# Shaping a nanobody against a bacterial DNA base-flipping protein

Our target is a bacterial DNA base-flipping protein. The site we are looking at spans helices, neighbouring loops and the C-terminal tail.

Here is the target: MSEVDNFRQRVFQILAAIPEGQVTTYGDVAKLAGSPRAARQVGGVLKKLPEGSTLPWYRVVNRHGEISLQGEDFKRQRQALLAEGIIFQKGKIDLLKYGWKL

And here is the starting nanobody: QLQLVESGGGLVQPGGSLRLSCEASGFTVSDSHMAWYRQAPGKQRELVAFILDIGSANYADSVKGRFTISRDNAKNTVYLQMNSLRPEDTAIYYCAKLEVEGGITVTMYWGKGTPVTVSS

Folding the sequences together gives this model.
Amino acid sequence: MSEVDNFRQRVFQILAAIPEGQVTTYGDVAKLAGSPRAARQVGGVLKKLPEGSTLPWYRVVNRHGEISLQGEDFKRQRQALLAEGIIFQKGKIDLLKYGWKL
Amino acid sequence: QLQLVESGGGLVQPGGSLRLSCEASGFTVSDSHMAWYRQAPGKQRELVAFILDIGSANYADSVKGRFTISRDNAKNTVYLQMNSLRPEDTAIYYCAKLEVEGGITVTMYWGKGTPVTVSS
Repeated sequence: MSEVDNFRQRVFQILAAIPEGQVTTYGDVAKLAGSPRAARQVGGVLKKLPEGSTLPWYRVVNRHGEISLQGEDFKRQRQALLAEGIIFQKGKIDLLKYGWKL
Repeated sequence: QLQLVESGGGLVQPGGSLRLSCEASGFTVSDSHMAWYRQAPGKQRELVAFILDIGSANYADSVKGRFTISRDNAKNTVYLQMNSLRPEDTAIYYCAKLEVEGGITVTMYWGKGTPVTVSS
């Protein structure tokens, strides 16, 4: 398995472990996957999830607790997080309250 | 077929230590993402720790600093070293292998569990 596939599989494993009602950041996923400077590559992996995926891509936000996606993707992510009971205040998620503590 | 067999559980006093073992067969631990979960009576199963194929480990806040996940690739075995045990650590502990098919389907393979009781 190539290193690109290995990184992608690690990102998948980390996503699957994020509990409902909690979020993490692109940077934390990259660190957990063994490539702490690869936050943009995490974003790329999430963007390319196959149709029908049940992996909770929407539980990943930026370091400020904000959704970095735009347009319909922003709406989809926001709605999914709201459905899990996450509250936005001034467009931000309180990472101290909702941040995945792993 | 895939099998996970946990051992090492038992009765221990608060402040004590145990080491749990999970012997795997049918796959290679070092190529896999492995985890420990626990389930206390009347509660849902919760993640305790996981270790990625690259050896990177992560822990639930409730056990961080007290528990260590590790593996011995030659023995195809995953460990959970549990120190400074507390009564709230009482649970059945499960070894798990997570498999993600094509970024779509998540499958969890579970061991039988090993009970841990922390009490005076």

Every structure and binding effect here is computed, not measured. Numbering runs sequentially along each chain, with no antibody scheme. We compare each mutant with the current lead, initially the starting nanobody.

## 1. D53W

Introduce D53W in CDR2 and what you get is a predicted decline in binding. D53 forms a salt bridge with target R10, which tryptophan cannot replace. That may be the cost, though the mutant's pose is uncertain.

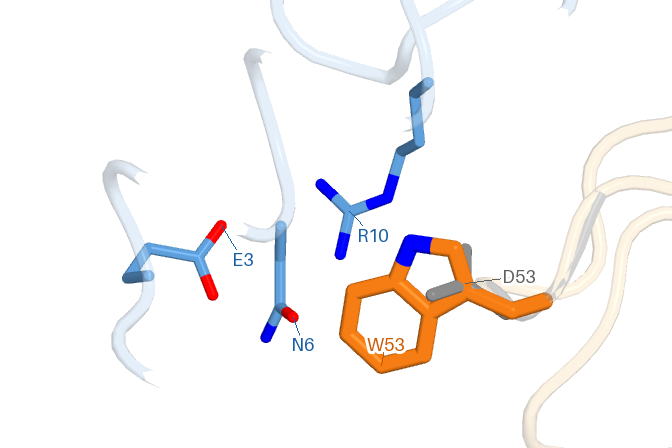
D53W, overlaid on the earlier pose, with the old side chain gray, the new one orange and target E3, N6 and R10 blue. Only one of the repeated predictions is pictured each time, with dashes for its possible hydrogen bonds; only those that persist from model to model count as bonds in the text.

## 2. D53G and I104W

The sequence containing D53G and I104W is predicted to bind far more loosely. Glycine gives up the salt bridge, while tryptophan replaces a CDR3 isoleucine nestled against target P50 and S53. Without a reliable pose, we cannot divide the blame.

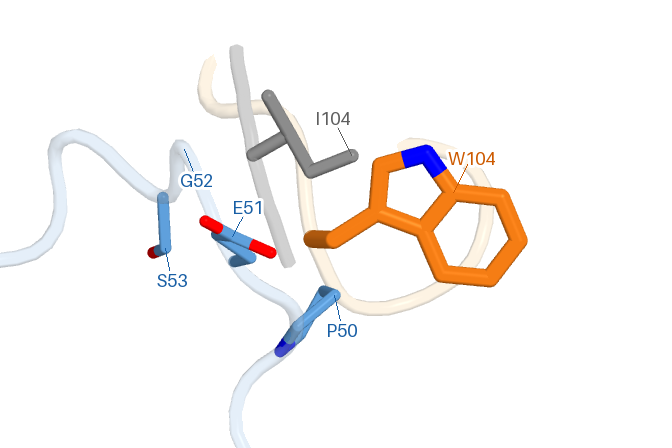
I104W beside target P50, E51, G52 and S53.

## 3. I54N and V106P

After I54N and V106P, the binder is expected to bind far tighter. In CDR2, N54 keeps isoleucine's contact with target R10 and adds a hydrogen bond to the backbone of target A33. Binder N58 gains one to the backbone of target L32.

In CDR3, proline rests against target A16 and L55 as valine does, perhaps stiffening the loop. Either swap could be responsible, and both enter the current lead.

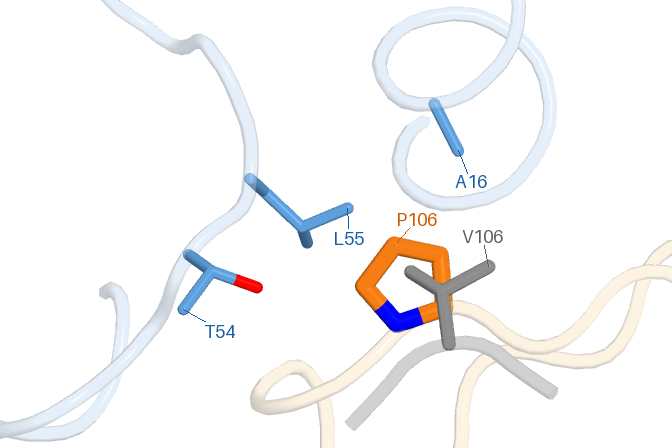
V106P with target A16, T54 and L55.

## 4. S56F

Put S56F into CDR2 and predicted binding falls sharply. Serine only grazes target L32, A33 and G34, and phenylalanine finds no lasting partner. The pose shifts, and binder I104 loses its packing against target P50 and S53, suggesting the ring does not fit the original arrangement.

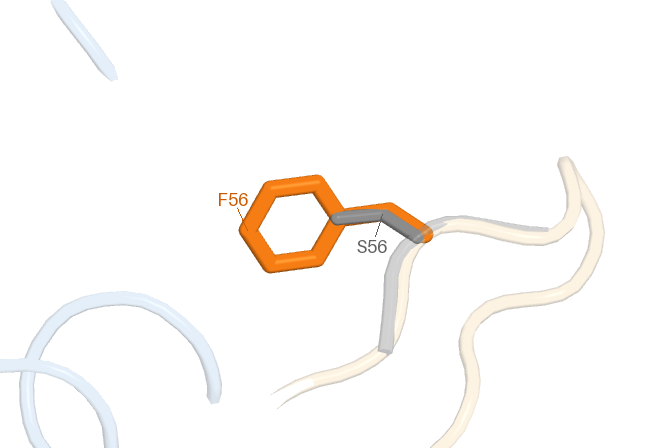
S56F, with the old binder laid onto the new pose.

## 5. L98N and M108F

The mutant carrying L98N and M108F, both in CDR3, is modelled as binding more tightly. N98 gives up leucine's contact with target A16 but stays against target Q13, now hydrogen bonding to that residue's backbone. F108 covers A16, whereas methionine has no stable contact, and the backbone of binder V100 gains a bond to target Q9. The swaps may complement each other, and we carry both forward.

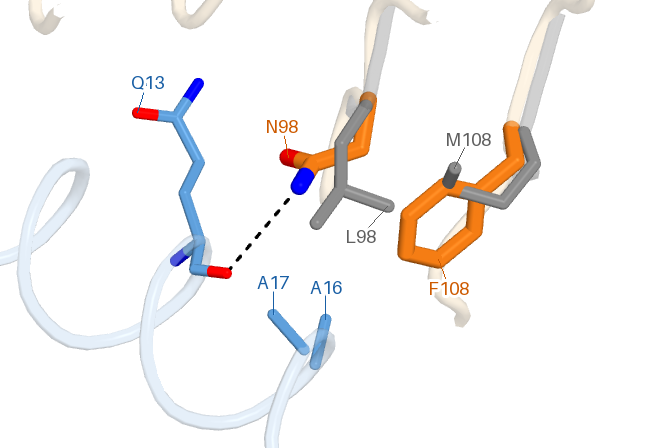
L98N and M108F near target Q13, A16 and A17.

## 6. P106Y and F108I

After P106Y and F108I, we expect much looser binding. Tyrosine retains proline's contacts with target A16 and L55, but I108 lets go of A16, and binder N54 loses its bond to target A33. Losing either proline's rigidity or phenylalanine's reach could matter.

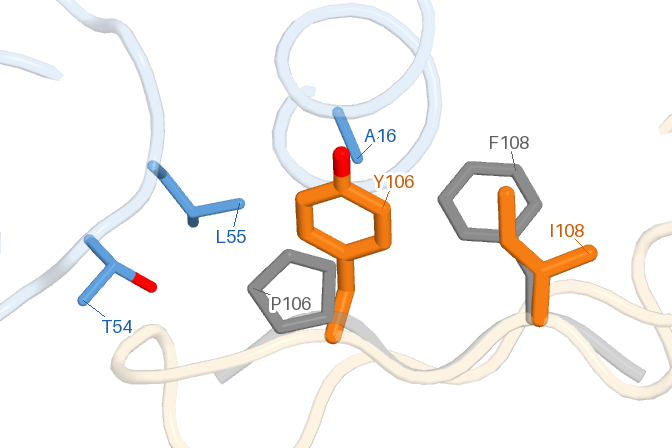
P106Y and F108I with target A16, T54 and L55.

## 7. N58G and F108Y

Introduce N58G and F108Y and you get a steep decline in computed binding. Glycine loses N58's hydrogen bond and packing with target L32, and tyrosine fails to hold target A16. Binder L47 and F50 also change partners. This mutant alone cannot tell us which swap does the damage.

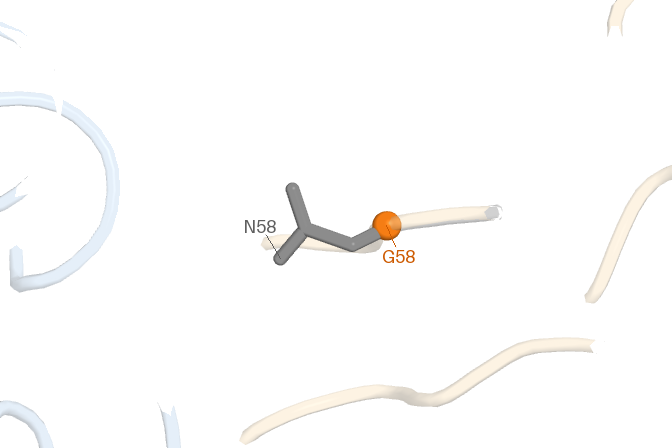
N58G, with the old binder laid onto the new pose.

## 8. V100W and T105N

The sequence containing V100W and T105N in CDR3 is predicted to bind much more weakly. Tryptophan keeps valine's contacts with target F12 and L55 but loses Q9 and Q13. N105 bonds to target G52 and T54, where threonine merely brushes T54, yet binder I104 loses its backbone bonds to T54. New hydrogen bonds apparently need not compensate for a disturbed loop.

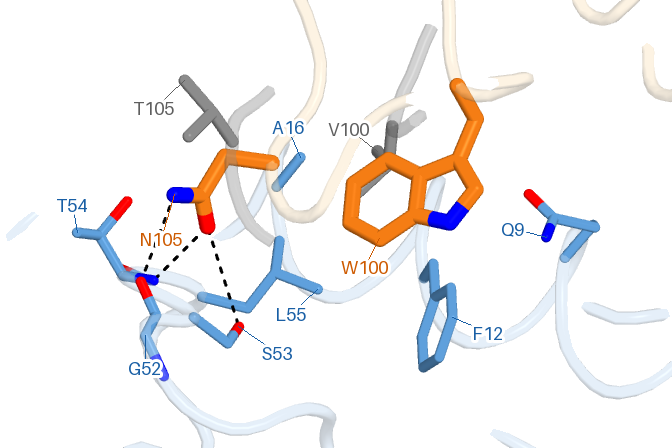
V100W and T105N among target Q9, F12, G52, T54 and L55.

## 9. H33Y and N58V

After H33Y and N58V, the binder is expected to hold far more loosely. In CDR1, tyrosine adds target Q9 to histidine's contact with Q13. Valine still meets target L32, but its side chain cannot hydrogen bond. Binder L47 and F50 lose their packing against target L102, so disruption at the tail may contribute.

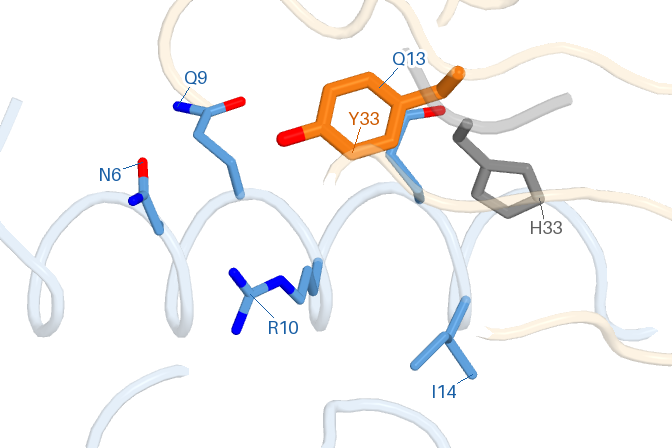
H33Y near target Q9, R10 and Q13.

## 10. N54S and S56T

Make the swaps N54S and S56T and you see essentially no shift in predicted binding. Serine loses the bond to target A33 and only skims R10, while T56 stays as peripheral as S56. The A33 bond seems dispensable here, and the current lead stays.

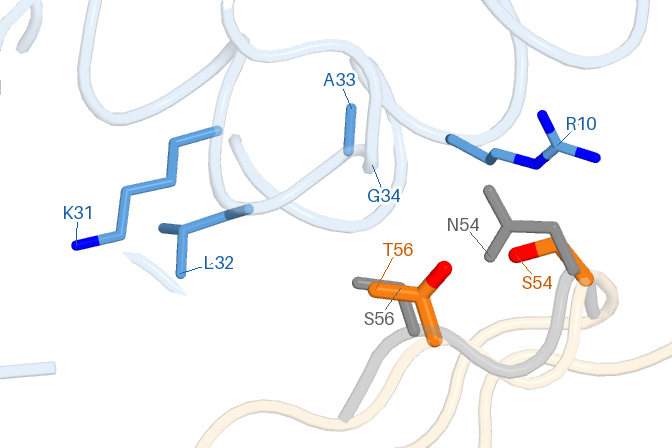
N54S and S56T with target R10, L32, A33 and G34.

## 11. D53A

The mutant with D53A alone is computed to bind more loosely. Alanine loses the salt bridge to target R10, and the bonds to target A33 and Q9 also disappear. With both large and small replacements faring worse, the missing negative charge is a plausible cause.

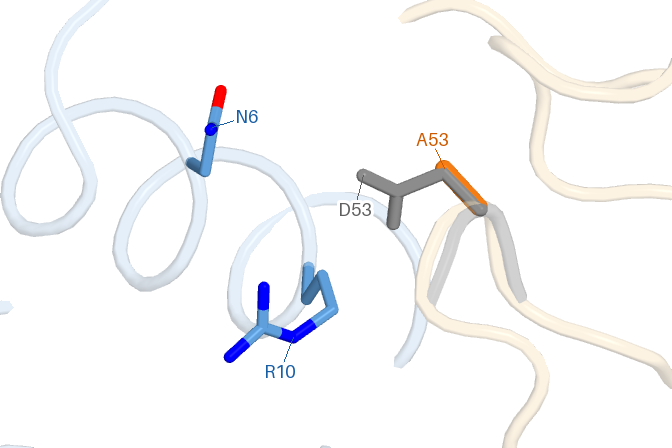
D53A beside target N6 and R10.

## 12. N54E and G102Y

After N54E and G102Y, modelled binding is far weaker. Glutamate loses asparagine's contacts with target R10 and A33. In CDR3, glycine lightly touches target F12 and P50, whereas tyrosine meets target K47 in a shifted pose. Either swap might drive that move.

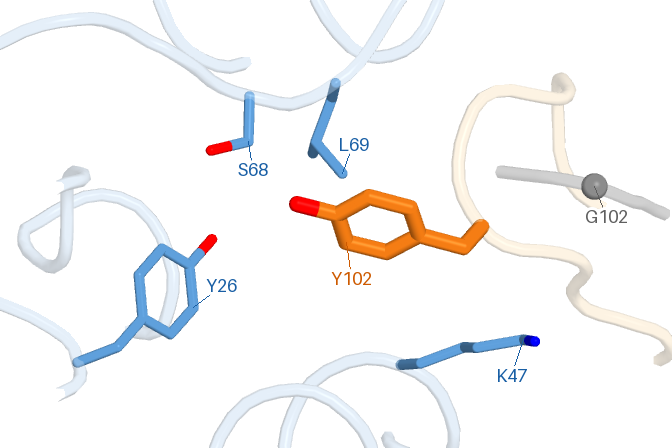
G102Y with target Y26, K47, S68 and L69, the old binder laid onto the new pose.

## 13. V100L and G103V

Bring in V100L and G103V and predicted binding declines. Leucine keeps target F12 and Q13 but loses L55 and the bond to Q9. V103 lacks glycine's backbone bond to target S53. This stretch of CDR3 may have little room for larger side chains.

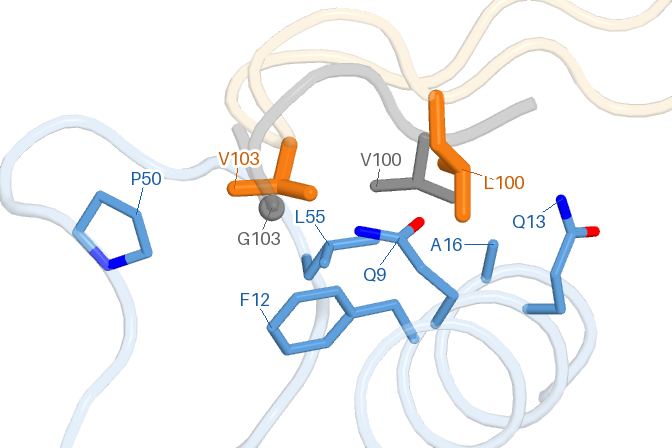
V100L and G103V among target Q9, F12, Q13, P50 and L55.

## 14. G103L and F108M

The sequence containing G103L and F108M is predicted to bind less tightly. Leucine preserves the bond to target S53 and adds packing against F12 and P50. But methionine leaves target A16, and binder V100 loses target Q9 and L55. Those losses may outweigh the gain.

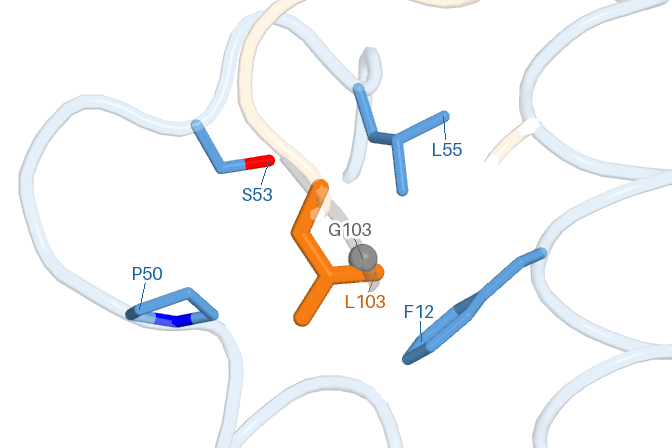
G103L with target F12, P50, S53 and L55.

## 15. G102F

After G102F, the binder is expected to bind about as before. Like glycine, phenylalanine only grazes target F12 and P50, so the ring probably buries little surface. We keep G102.

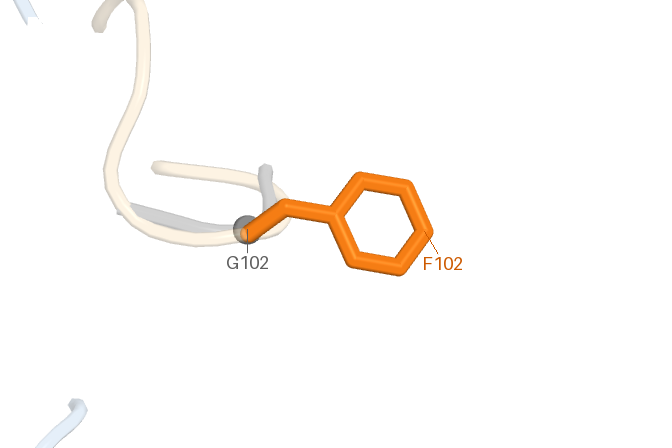
G102F in the binder.

## 16. H33F

Introduce H33F and what you get is an improvement in predicted binding. Both rings lie against target Q13, so the contacts do not explain the gain. Perhaps a less polar ring is easier to bury. F33 joins the current lead.

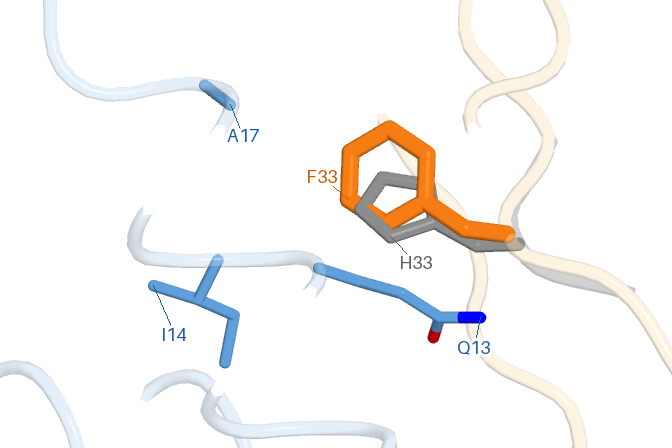
H33F beside target Q13, I14 and A17.

## 17. E99D

The mutant carrying E99D in CDR3 is modelled as binding with roughly unchanged tightness. Neither acid steadily engages the target, which may explain the tolerance, although binder V100 loses contact with target L55. We keep E99.

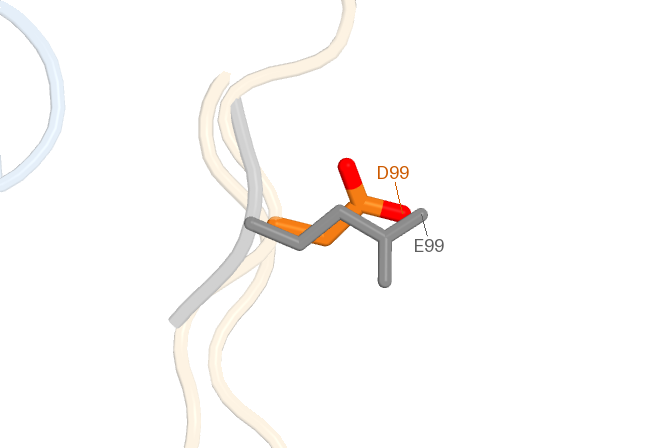
E99D in the binder.

## 18. N58G

After N58G alone, predicted binding is about the same. The bond from N58 to target L32 goes, but binder S56 now bonds to the backbones of target L32 and G34, possibly compensating. That points to F108Y, or the combination, as the trouble in mutant 7, although that mutant also lacks F33. We keep N58.

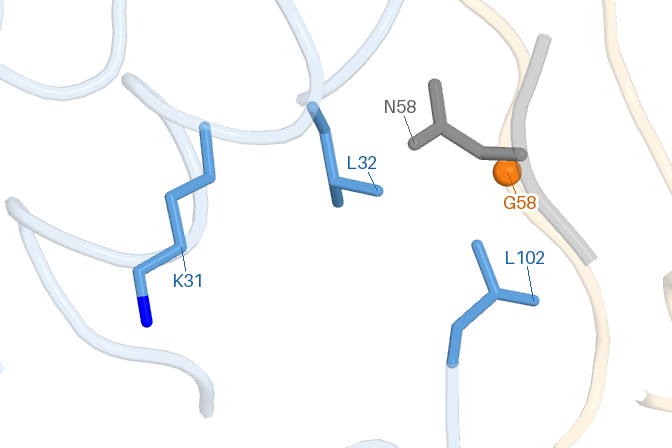
N58G with target K31, L32 and L102.

## What this target wants

The best design overall is mutant 16, which carries H33F, I54N, L98N, V106P and M108F. It is predicted to bind far better than the start, with a confidently modelled interface.

Here is its sequence: QLQLVESGGGLVQPGGSLRLSCEASGFTVSDSFMAWYRQAPGKQRELVAFILDNGSANYADSVKGRFTISRDNAKNTVYLQMNSLRPEDTAIYYCAKNEVEGGITPTFYWGKGTPVTVSS

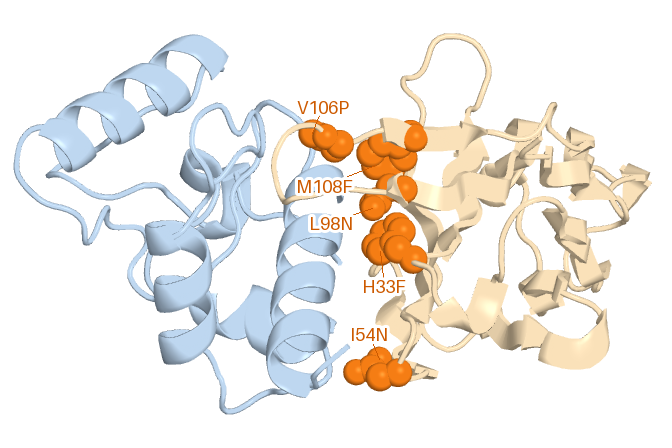
The final complex, with the target pale blue, the binder pale orange and side chains that differ from the start as orange spheres.

The predictions favor phenylalanine at binder positions 33 and 108, against target Q13 and A16 respectively, with N98 bonding to the Q13 backbone. They favor a compact CDR3, with V100 against target F12 and L55, P106 against target A16 and L55, and the backbones of G103 and I104 bonded to target S53 and T54. Of the retained swaps, only H33F earns its place alone; the others arrive in pairs.

In CDR2, the predictions favor an acid at 53 facing target R10 and a small, neutral polar residue at 54. The hydrogen bonds from binder N54 and N58 appear expendable. Hydrophobic L47 and F50 of the binder cover target L102, and binder D61 pairs backbones with target K101, though these three positions go untested.

The predictions argue against removing the charge at binder position 53 or placing a bulky ring at 56. More tentatively, since the evidence comes from paired swaps, they favor keeping 100 and 103 small and leaving F108 in place.